# Designing a minibinder for a CENP-V/GFA domain protein

The target was a CENP-V/GFA domain-containing protein from Actinomycetota.

Target sequence: MSATDASDDIRATGGCLCGAVRYAVRGPLREVVVCHCGRCRRTHGDAAGYANCAAADLELLEDDGLRWFAQEGRERGFCRTCGASLFWRVAAGATLSIAAGTIDAPTGLRTVAHIFLDSRGDYESTPVEGEHFGAGLPDGWAAPVSRGVG

Starting binder sequence: SFVREQLRELLQQFAEQMEKAAKSPAAMQRVFNNYLYQFYKLRRQNKKYARENGEDPDAFADLFDDVLEQMYQIYAAFLP

Computed backbone of the complex, before any changes:
Amino acid sequence: MSATDASDDIRATGGCLCGAVRYAVRGPLREVVVCHCGRCRRTHGDAAGYANCAAADLELLEDDGLRWFAQEGRERGFCRTCGASLFWRVAAGATLSIAAGTIDAPTGLRTVAHIFLDSRGDYESTPVEGEHFGAGLPDGWAAPVSRGVG
Amino acid sequence: SFVREQLRELLQQFAEQMEKAAKSPAAMQRVFNNYLYQFYKLRRQNKKYARENGEDPDAFADLFDDVLEQMYQIYAAFLP
């Protein structure tokens, strides 16, 4: 119980602004990809960075505030109390995207790509970090994965 | 109270483990994440107990917030 092997270690914790949604992630996290598409901009008020994990690796520690908005076979998890947008998934999918800004520091993550840059807000400057894609991730893109700091 | 003692013990153990992990960012992150997990599990257990006994589930919210702040302060104290 007190001694954990690498597979049982907590990779990250996180939550909304008010504490009504909290989570833990046990497995590795895909590094941050920033999405500039219109849906992300309307959901978050700007482009948003997402990490990703296996759905089975996420444990909800507090879910009193958790609500899901369903649209076109996708679901966005948000806190009904404070409005924080935390999760995105294909309904019943094997993976879950996590808004990087809801992950407690230190995250051990970095931004590795920007997608849908052709759809970015007209107020946005050119991003500095990571690979730049005008639309979605290209076929065969090797997703970098982080197991922690260091 | 029982919850105060549990949080005091958690904070003491966290400080001890963080001191042992100092100078290794990977070890520090592992300790921090594992103790944050324990902290939030304890908070959920406290709320559940309160609800089951007809008590205010947020009665100890300020105490939990104070302990969380202290955990971040301890972590920050060992950063290079």

Nothing was measured experimentally: all structures and binding effects here are computational predictions.

## Helix 2 and its neighbour on helix 3

With R30Q+F32E+R44E, predicted affinity decreased relative to the template (the best design so far, here the starting binder). Gln30 kept the old arginine's contact with target Asp9 and added a hydrogen bond to the target's Ile10 backbone. However, Glu32 gave up the phenylalanine's packing on target Pro106, and Glu44 replaced packing on target Leu61 with a negative charge near target Glu62. Lost packing and charge repulsion may both have contributed.

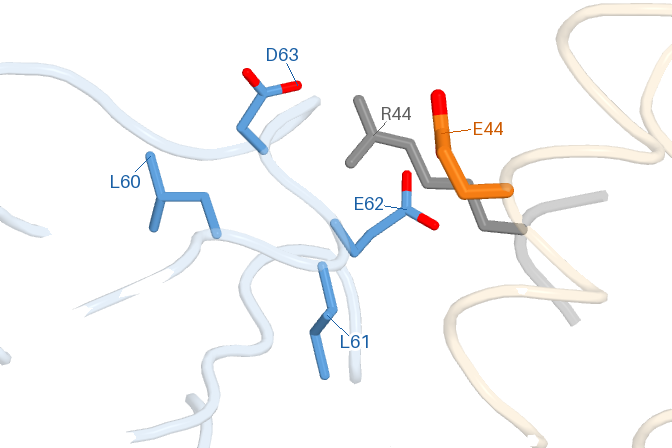
R44E near target Leu61, Glu62 and Asp63, with the old side chain gray, the new one orange and target residues blue. Here and below, any dashes link polar atoms that lie close in one sampled model; the description keeps to bonds found in a majority of the models.

For Q29F+R44E+K47E, modelled binding went down sharply. No reliable pose emerged, leaving only the old contacts to reason from. Binder Gln29 had hydrogen-bonded to the backbone of target Pro106 and Val149, which a phenylalanine side chain cannot do. Binder Lys47 had formed a salt bridge with target Glu62, so glutamates at 44 and 47 probably set acid against acid.

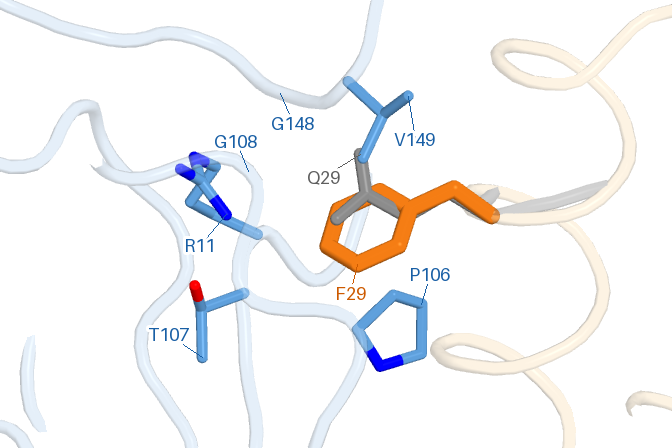
Q29F laid onto the earlier pose, near target Pro106, Gly148 and Val149.

The predicted affinity conferred by A26R+Y75D trailed that of the template. Arg26 on the binder only grazed target residues 147 to 149, adding little to the alanine's light contact with Val149. On helix 3, Asp75 lost the tyrosine's packing against target Pro106. A short, charged side chain was probably a poor partner for that nonpolar ring.

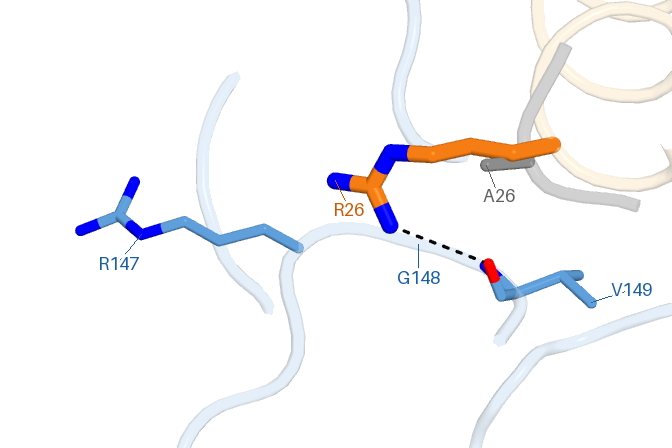
A26R beside target Arg147, Gly148 and Val149.

With R30Y+Y37L+Y40R included, the binder was predicted to underperform the template badly, and its placement became uncertain. Binder Tyr37 had packed on target Ile10, Ala24, Glu59 and Leu61 while hydrogen-bonding to target Arg26 and Glu59. Leucine offered neither that reach nor a hydroxyl. Binder Tyr40 had rested on target Arg22 and Leu61, where another arginine might be repelled. Either substitution, or the tyrosine introduced near target Asp9, could have mattered.

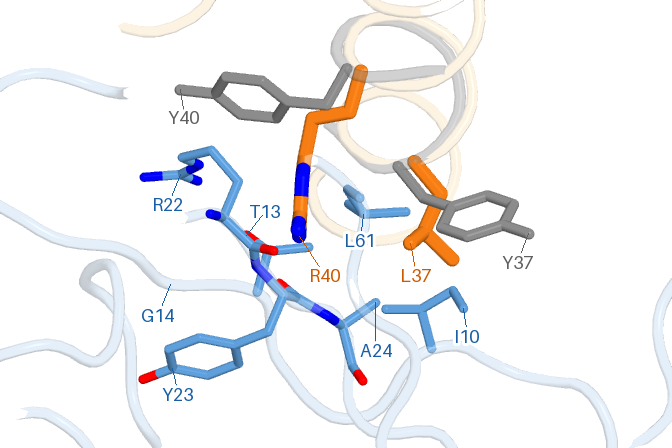
Y37L+Y40R laid onto the earlier pose, near target Ile10, Arg22, Ala24 and Leu61.

Computed affinity fell after A26I+Q29I+R30W. All three new side chains found packing partners on the target: Ile26 on Val149, Ile29 on Pro106, and Trp30 on Asp5 and Val149. Yet the backbone hydrogen bonds of binder Gln29 disappeared, as did those from binder Asn33 and Asn34 to target Ile10. The added bulk may have displaced the helix, and a new bond from binder Tyr72 to the target's Ala105 backbone did not make up the difference.

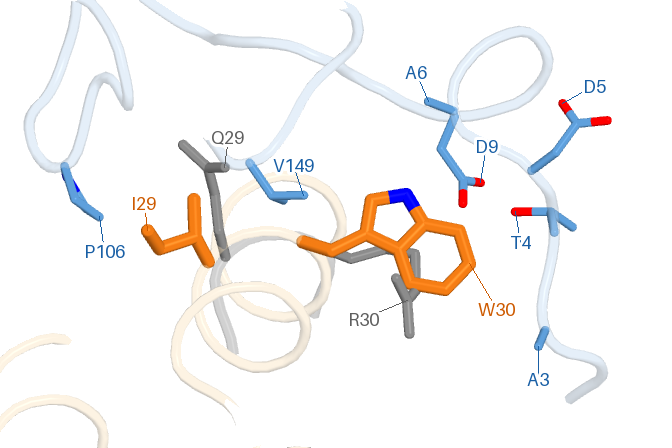
Q29I+R30W near target Asp5, Asp9, Pro106 and Val149.

For R30L+N34Y+R44L, predicted binding stayed put, and the template was retained. Leu30 still packed on target Asp9. Tyr34 lost the asparagine's hydrogen bond to target Ile10, Leu44 only brushed target Leu61 and Glu62, and binder Tyr40 slipped off Leu61. Binder Tyr72 again bonded to target Ala105, possibly offsetting these losses.

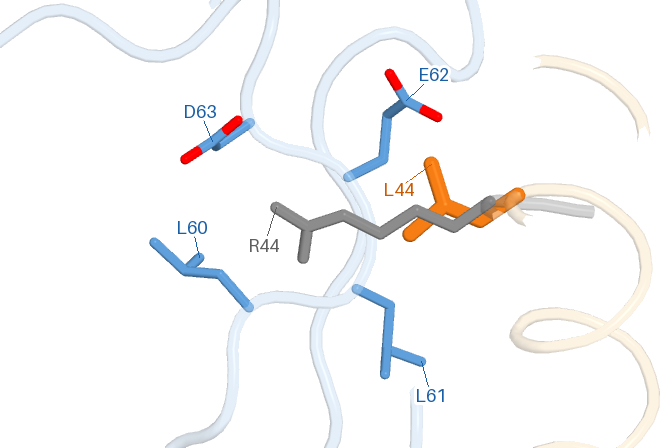
R44L beside target Leu61, Glu62 and Asp63.

The modelled affinity of F32Y+R43K roughly equalled the template's, so neither substitution was kept. Tyr32 left target Pro106 and lightly touched Ala105, while Lys43 lost the arginine's hydrogen bond to the backbone of target Gly19. Both original contacts appeared dispensable in this design.

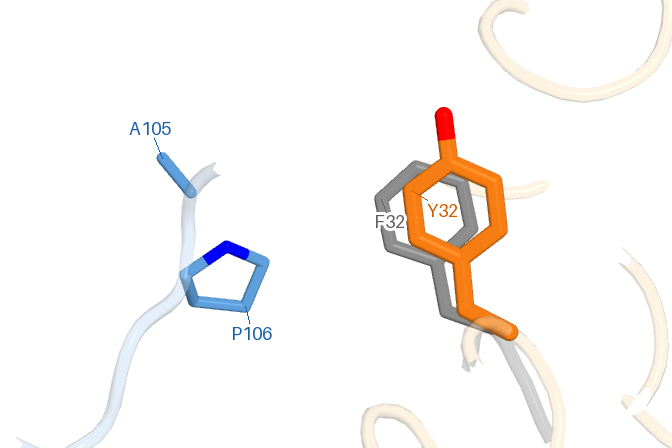
F32Y beside target Ala105 and Pro106.

## The Pro106 and Val149 loops and the strand surface

With Q29N+Y75L, the binder was expected to outbind the template, and this design took its place. The shorter Asn29 kept its packing and backbone hydrogen bond at target Val149 but released Pro106, which Leu75 covered as the tyrosine had. Binder Tyr72 gained a bond to the target's Ala105 backbone. Less favorably, binder Tyr40 left target Leu61 and binder Arg43 approached the like-charged target Arg22. The helices may have seated better against the loops, though neither substitution could be credited alone.

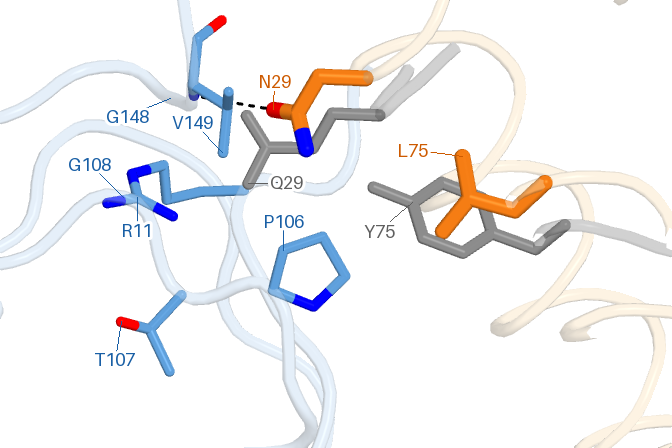
Q29N+Y75L near target Pro106, Gly148 and Val149.

Against this new template, K23G+P25A+N29A decreased predicted affinity. Ala29 lost the asparagine's hold on target Val149, Ala25 lost the proline's faint contact with the target's C-terminus, and binder Asn33 stopped hydrogen-bonding to target Ile10. Binder position 23, in a loop, made no lasting contact before or after. Adding glycine there while removing proline may have loosened the start of helix 2.

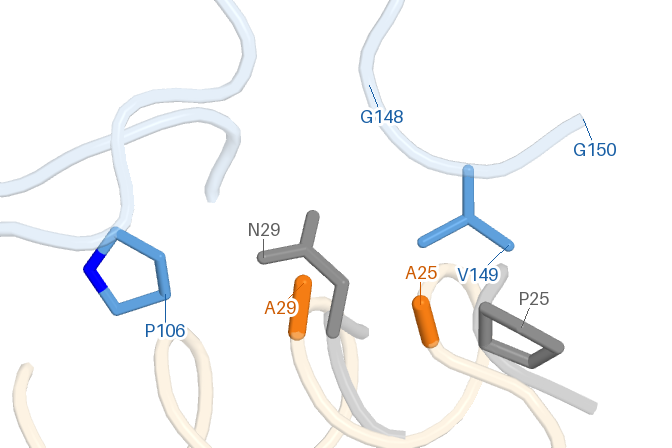
N29A+P25A near target Pro106, Val149 and Gly150.

For Y40H+R51S+L75W, computed binding went down. His40 preserved the tyrosine's packing and hydrogen bond with target Arg22, and Trp75 still lay on target Pro106. The clearest loss was the salt bridge from binder Arg51 to target Asp64, which serine could not make. Similar contacts at the other two positions did not guarantee an equally good fit, however, so the cause remained open.

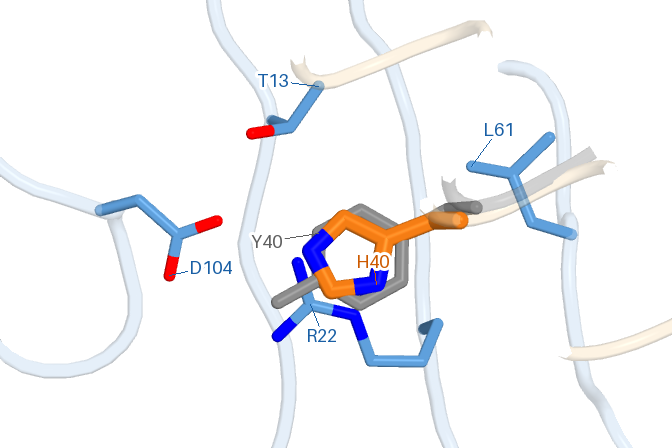
Y40H near target Thr13, Arg22 and Leu61.

The affinity predicted for R43Y+R44W fell short of the template's. Tyr43 removed the positive charge near target Arg22 but found no partner. Trp44 packed on target Glu62, giving up the arginine's packing and backbone hydrogen bond at target Leu61. A rigid ring may have fitted this acidic strand edge less well than a flexible arginine.

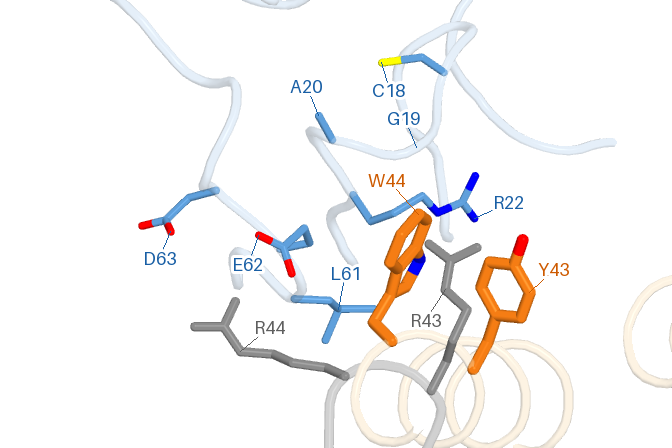
R44W+R43Y near target Arg22, Leu61 and Glu62.

Carrying F32Y+R43E+R44K, the binder was predicted to fall far below the template, with no dependable pose. On paper these substitutions looked mild: Tyr32 kept a ring for target Pro106, Glu43 could complement target Arg22, and Lys44 kept a positive charge near target Leu61. Lysine lacks arginine's broad hydrogen-bonding group, but the old contacts did not explain so large a drop.

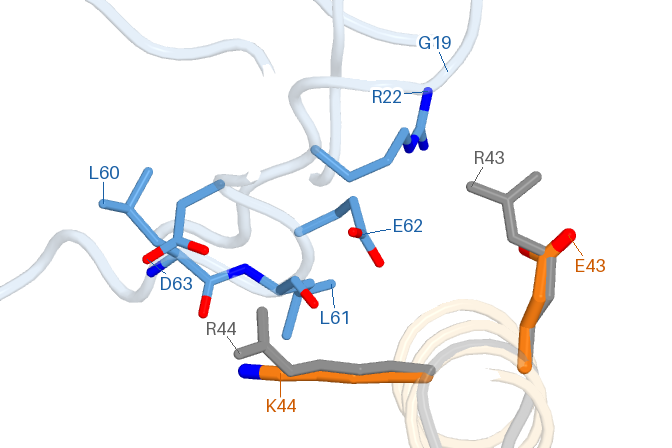
R44K+R43E laid onto the earlier pose, near target Arg22, Leu61, Glu62 and Asp63.

Modelled affinity was maintained following P25E+L36A+R51M, and the template stayed. Glu25 packed on target Val149, which the proline had only grazed, and Ala36 touched target Thr13 lightly, much as leucine had. Met51 lost the salt bridge to target Asp64. That bridge was apparently not essential, unless the new packing compensated for it.

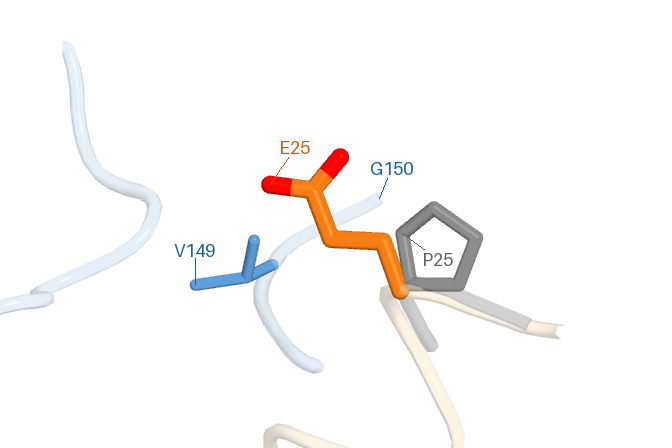
P25E beside target Val149 and Gly150.

## The Ala105 backbone, the acidic edge and Thr13

For A15L+F32K+L75Y, predicted binding went up, making this design the template. Lys32 exchanged the phenylalanine's packing on target Pro106 for a hydrogen bond to the Ala105 backbone, a natural use for a long side chain ending in a donor. The restored Tyr75 only skimmed Pro106, and position 15 on helix 1 remained without a steady target contact.

Elsewhere, binder Tyr40 traded its hydrogen bond to target Arg22 for packing on Leu61, binder Lys47 regained its salt bridge to target Glu62, and binder Arg43 moved clear of target Arg22. Binder Asn29 lost its hydrogen bond to target Val149. The gain may therefore have reflected a resettling of the whole helix.

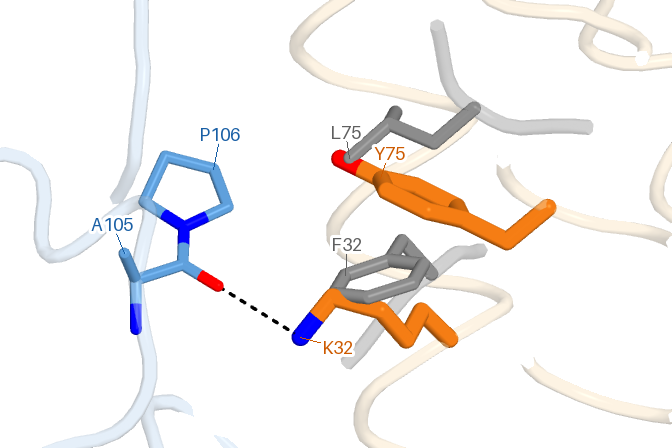
F32K+L75Y beside target Ala105 and Pro106.

The computed affinity of R44T+Y75D trailed the template's by a wide margin. Binder Arg44 had by now been packing on target Leu61 and forming a salt bridge with Asp63. Thr44 hydrogen-bonded to target Glu62 and the Leu61 backbone but supplied no charge. Asp75 again failed to engage target Pro106. Since leucine at 44 had been tolerated earlier, the lost charge was probably not the whole explanation.

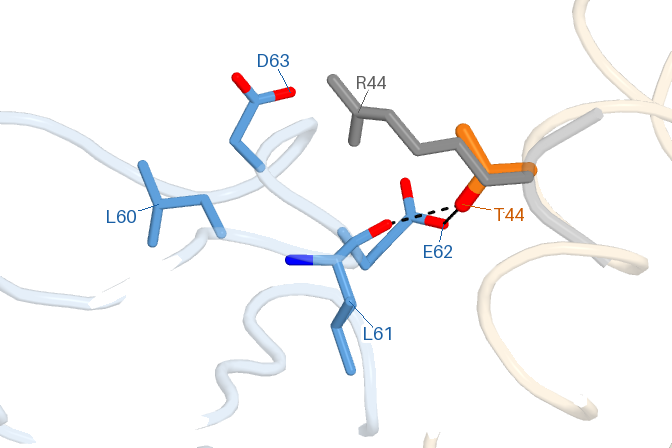
R44T beside target Leu61, Glu62 and Asp63.

With A26I+K47M present, the binder was expected to perform far worse than the template. Ile26, like the alanine, made only glancing contact around target Val149. Met47 retained a long side chain but lost the charge that had paired with target Glu62. The broken salt bridge was a plausible cause, although every design that enlarged binder Ala26 had also fared poorly.

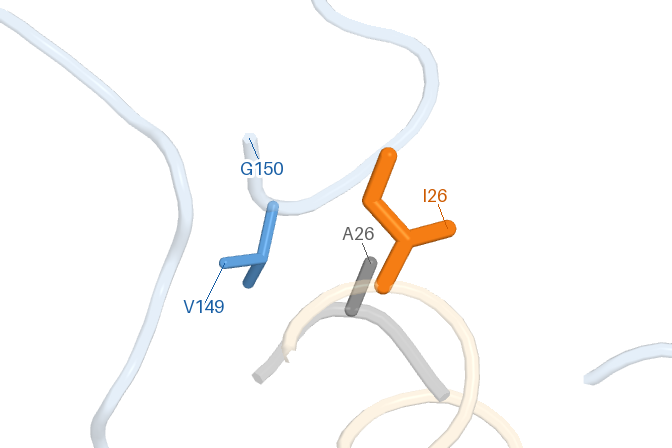
A26I beside target Val149 and Gly150.

Predicted affinity increased following N29A+L36T, and both substitutions were carried forward. Ala29 packed on target Val149, whereas asparagine had also touched Pro106. Thr36 packed on target Thr13, which leucine had scarcely contacted. Smaller side chains may have let the helix sit closer. N29A had earlier belonged to a weaker design, but with different accompanying substitutions, and while Asn29 still had a hydrogen bond to lose.

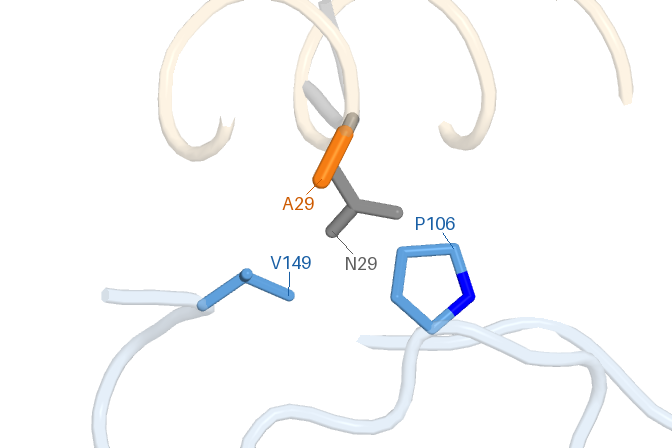
N29A beside target Pro106 and Val149.

For P25A+L42M, modelled binding was essentially unchanged, and neither substitution was adopted. Ala25 grazed target Val149 just as proline had, and binder position 42 made no stable target contact as either leucine or methionine.

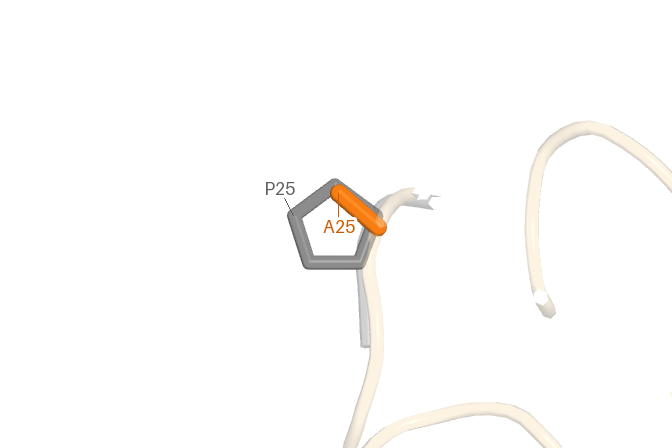
P25A, with no target residue close enough to be drawn.

## The interface as a whole

The best design was the one produced by N29A+L36T. It differed from the start by A15L+Q29A+F32K+L36T, was predicted to bind far better, and had a confidently modelled interface.

Final binder sequence: SFVREQLRELLQQFLEQMEKAAKSPAAMARVKNNYTYQFYKLRRQNKKYARENGEDPDAFADLFDDVLEQMYQIYAAFLP

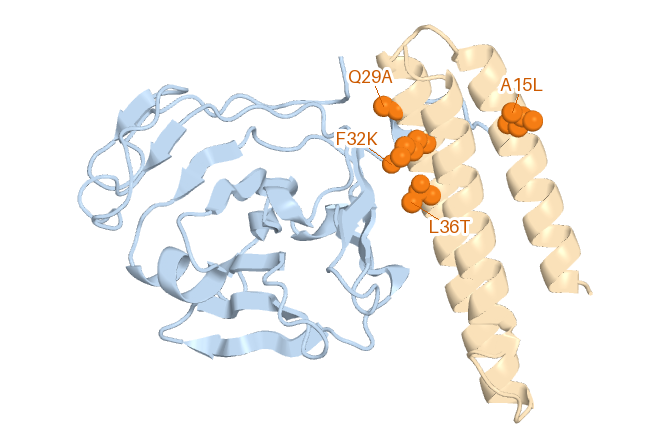
The final complex, with the target pale blue, the binder pale orange and the side chains that differ from the start as orange spheres.

The predictions favored a binder that engaged this target along helix 2. At its centre, Tyr37 combined packing on target Ile10, Ala24 and Leu61 with hydrogen bonds to target Arg26 and Glu59, while Tyr40 covered target Arg22 and Leu61. Binder Asn33 and Asn34 supplied amides for the target backbone at Ile10, with Asn33 also reaching Arg11. Substitutions were never tested singly, so these preferences remained inferences.

Along the acidic edge, the models favored long, positive side chains: binder Lys41, Arg44, Lys47 and Arg51 paired with target Glu59, Asp63, Glu62 and Asp64, respectively. Of those varied, Arg51 seemed more replaceable than Lys47. Elsewhere they favored small binder residues at 26 and 29 beside target Val149, a lysine donor at 32 for the target's Ala105 backbone, a compact threonine at 36 against target Thr13, and tyrosine or leucine at 75 near target Pro106.

The features to avoid, going by the designs with weaker predicted binding, were acidic residues at binder positions 44, 47 and 75, extra bulk at 26, large hydrophobic groups at 29, and removal of both central tyrosine rings.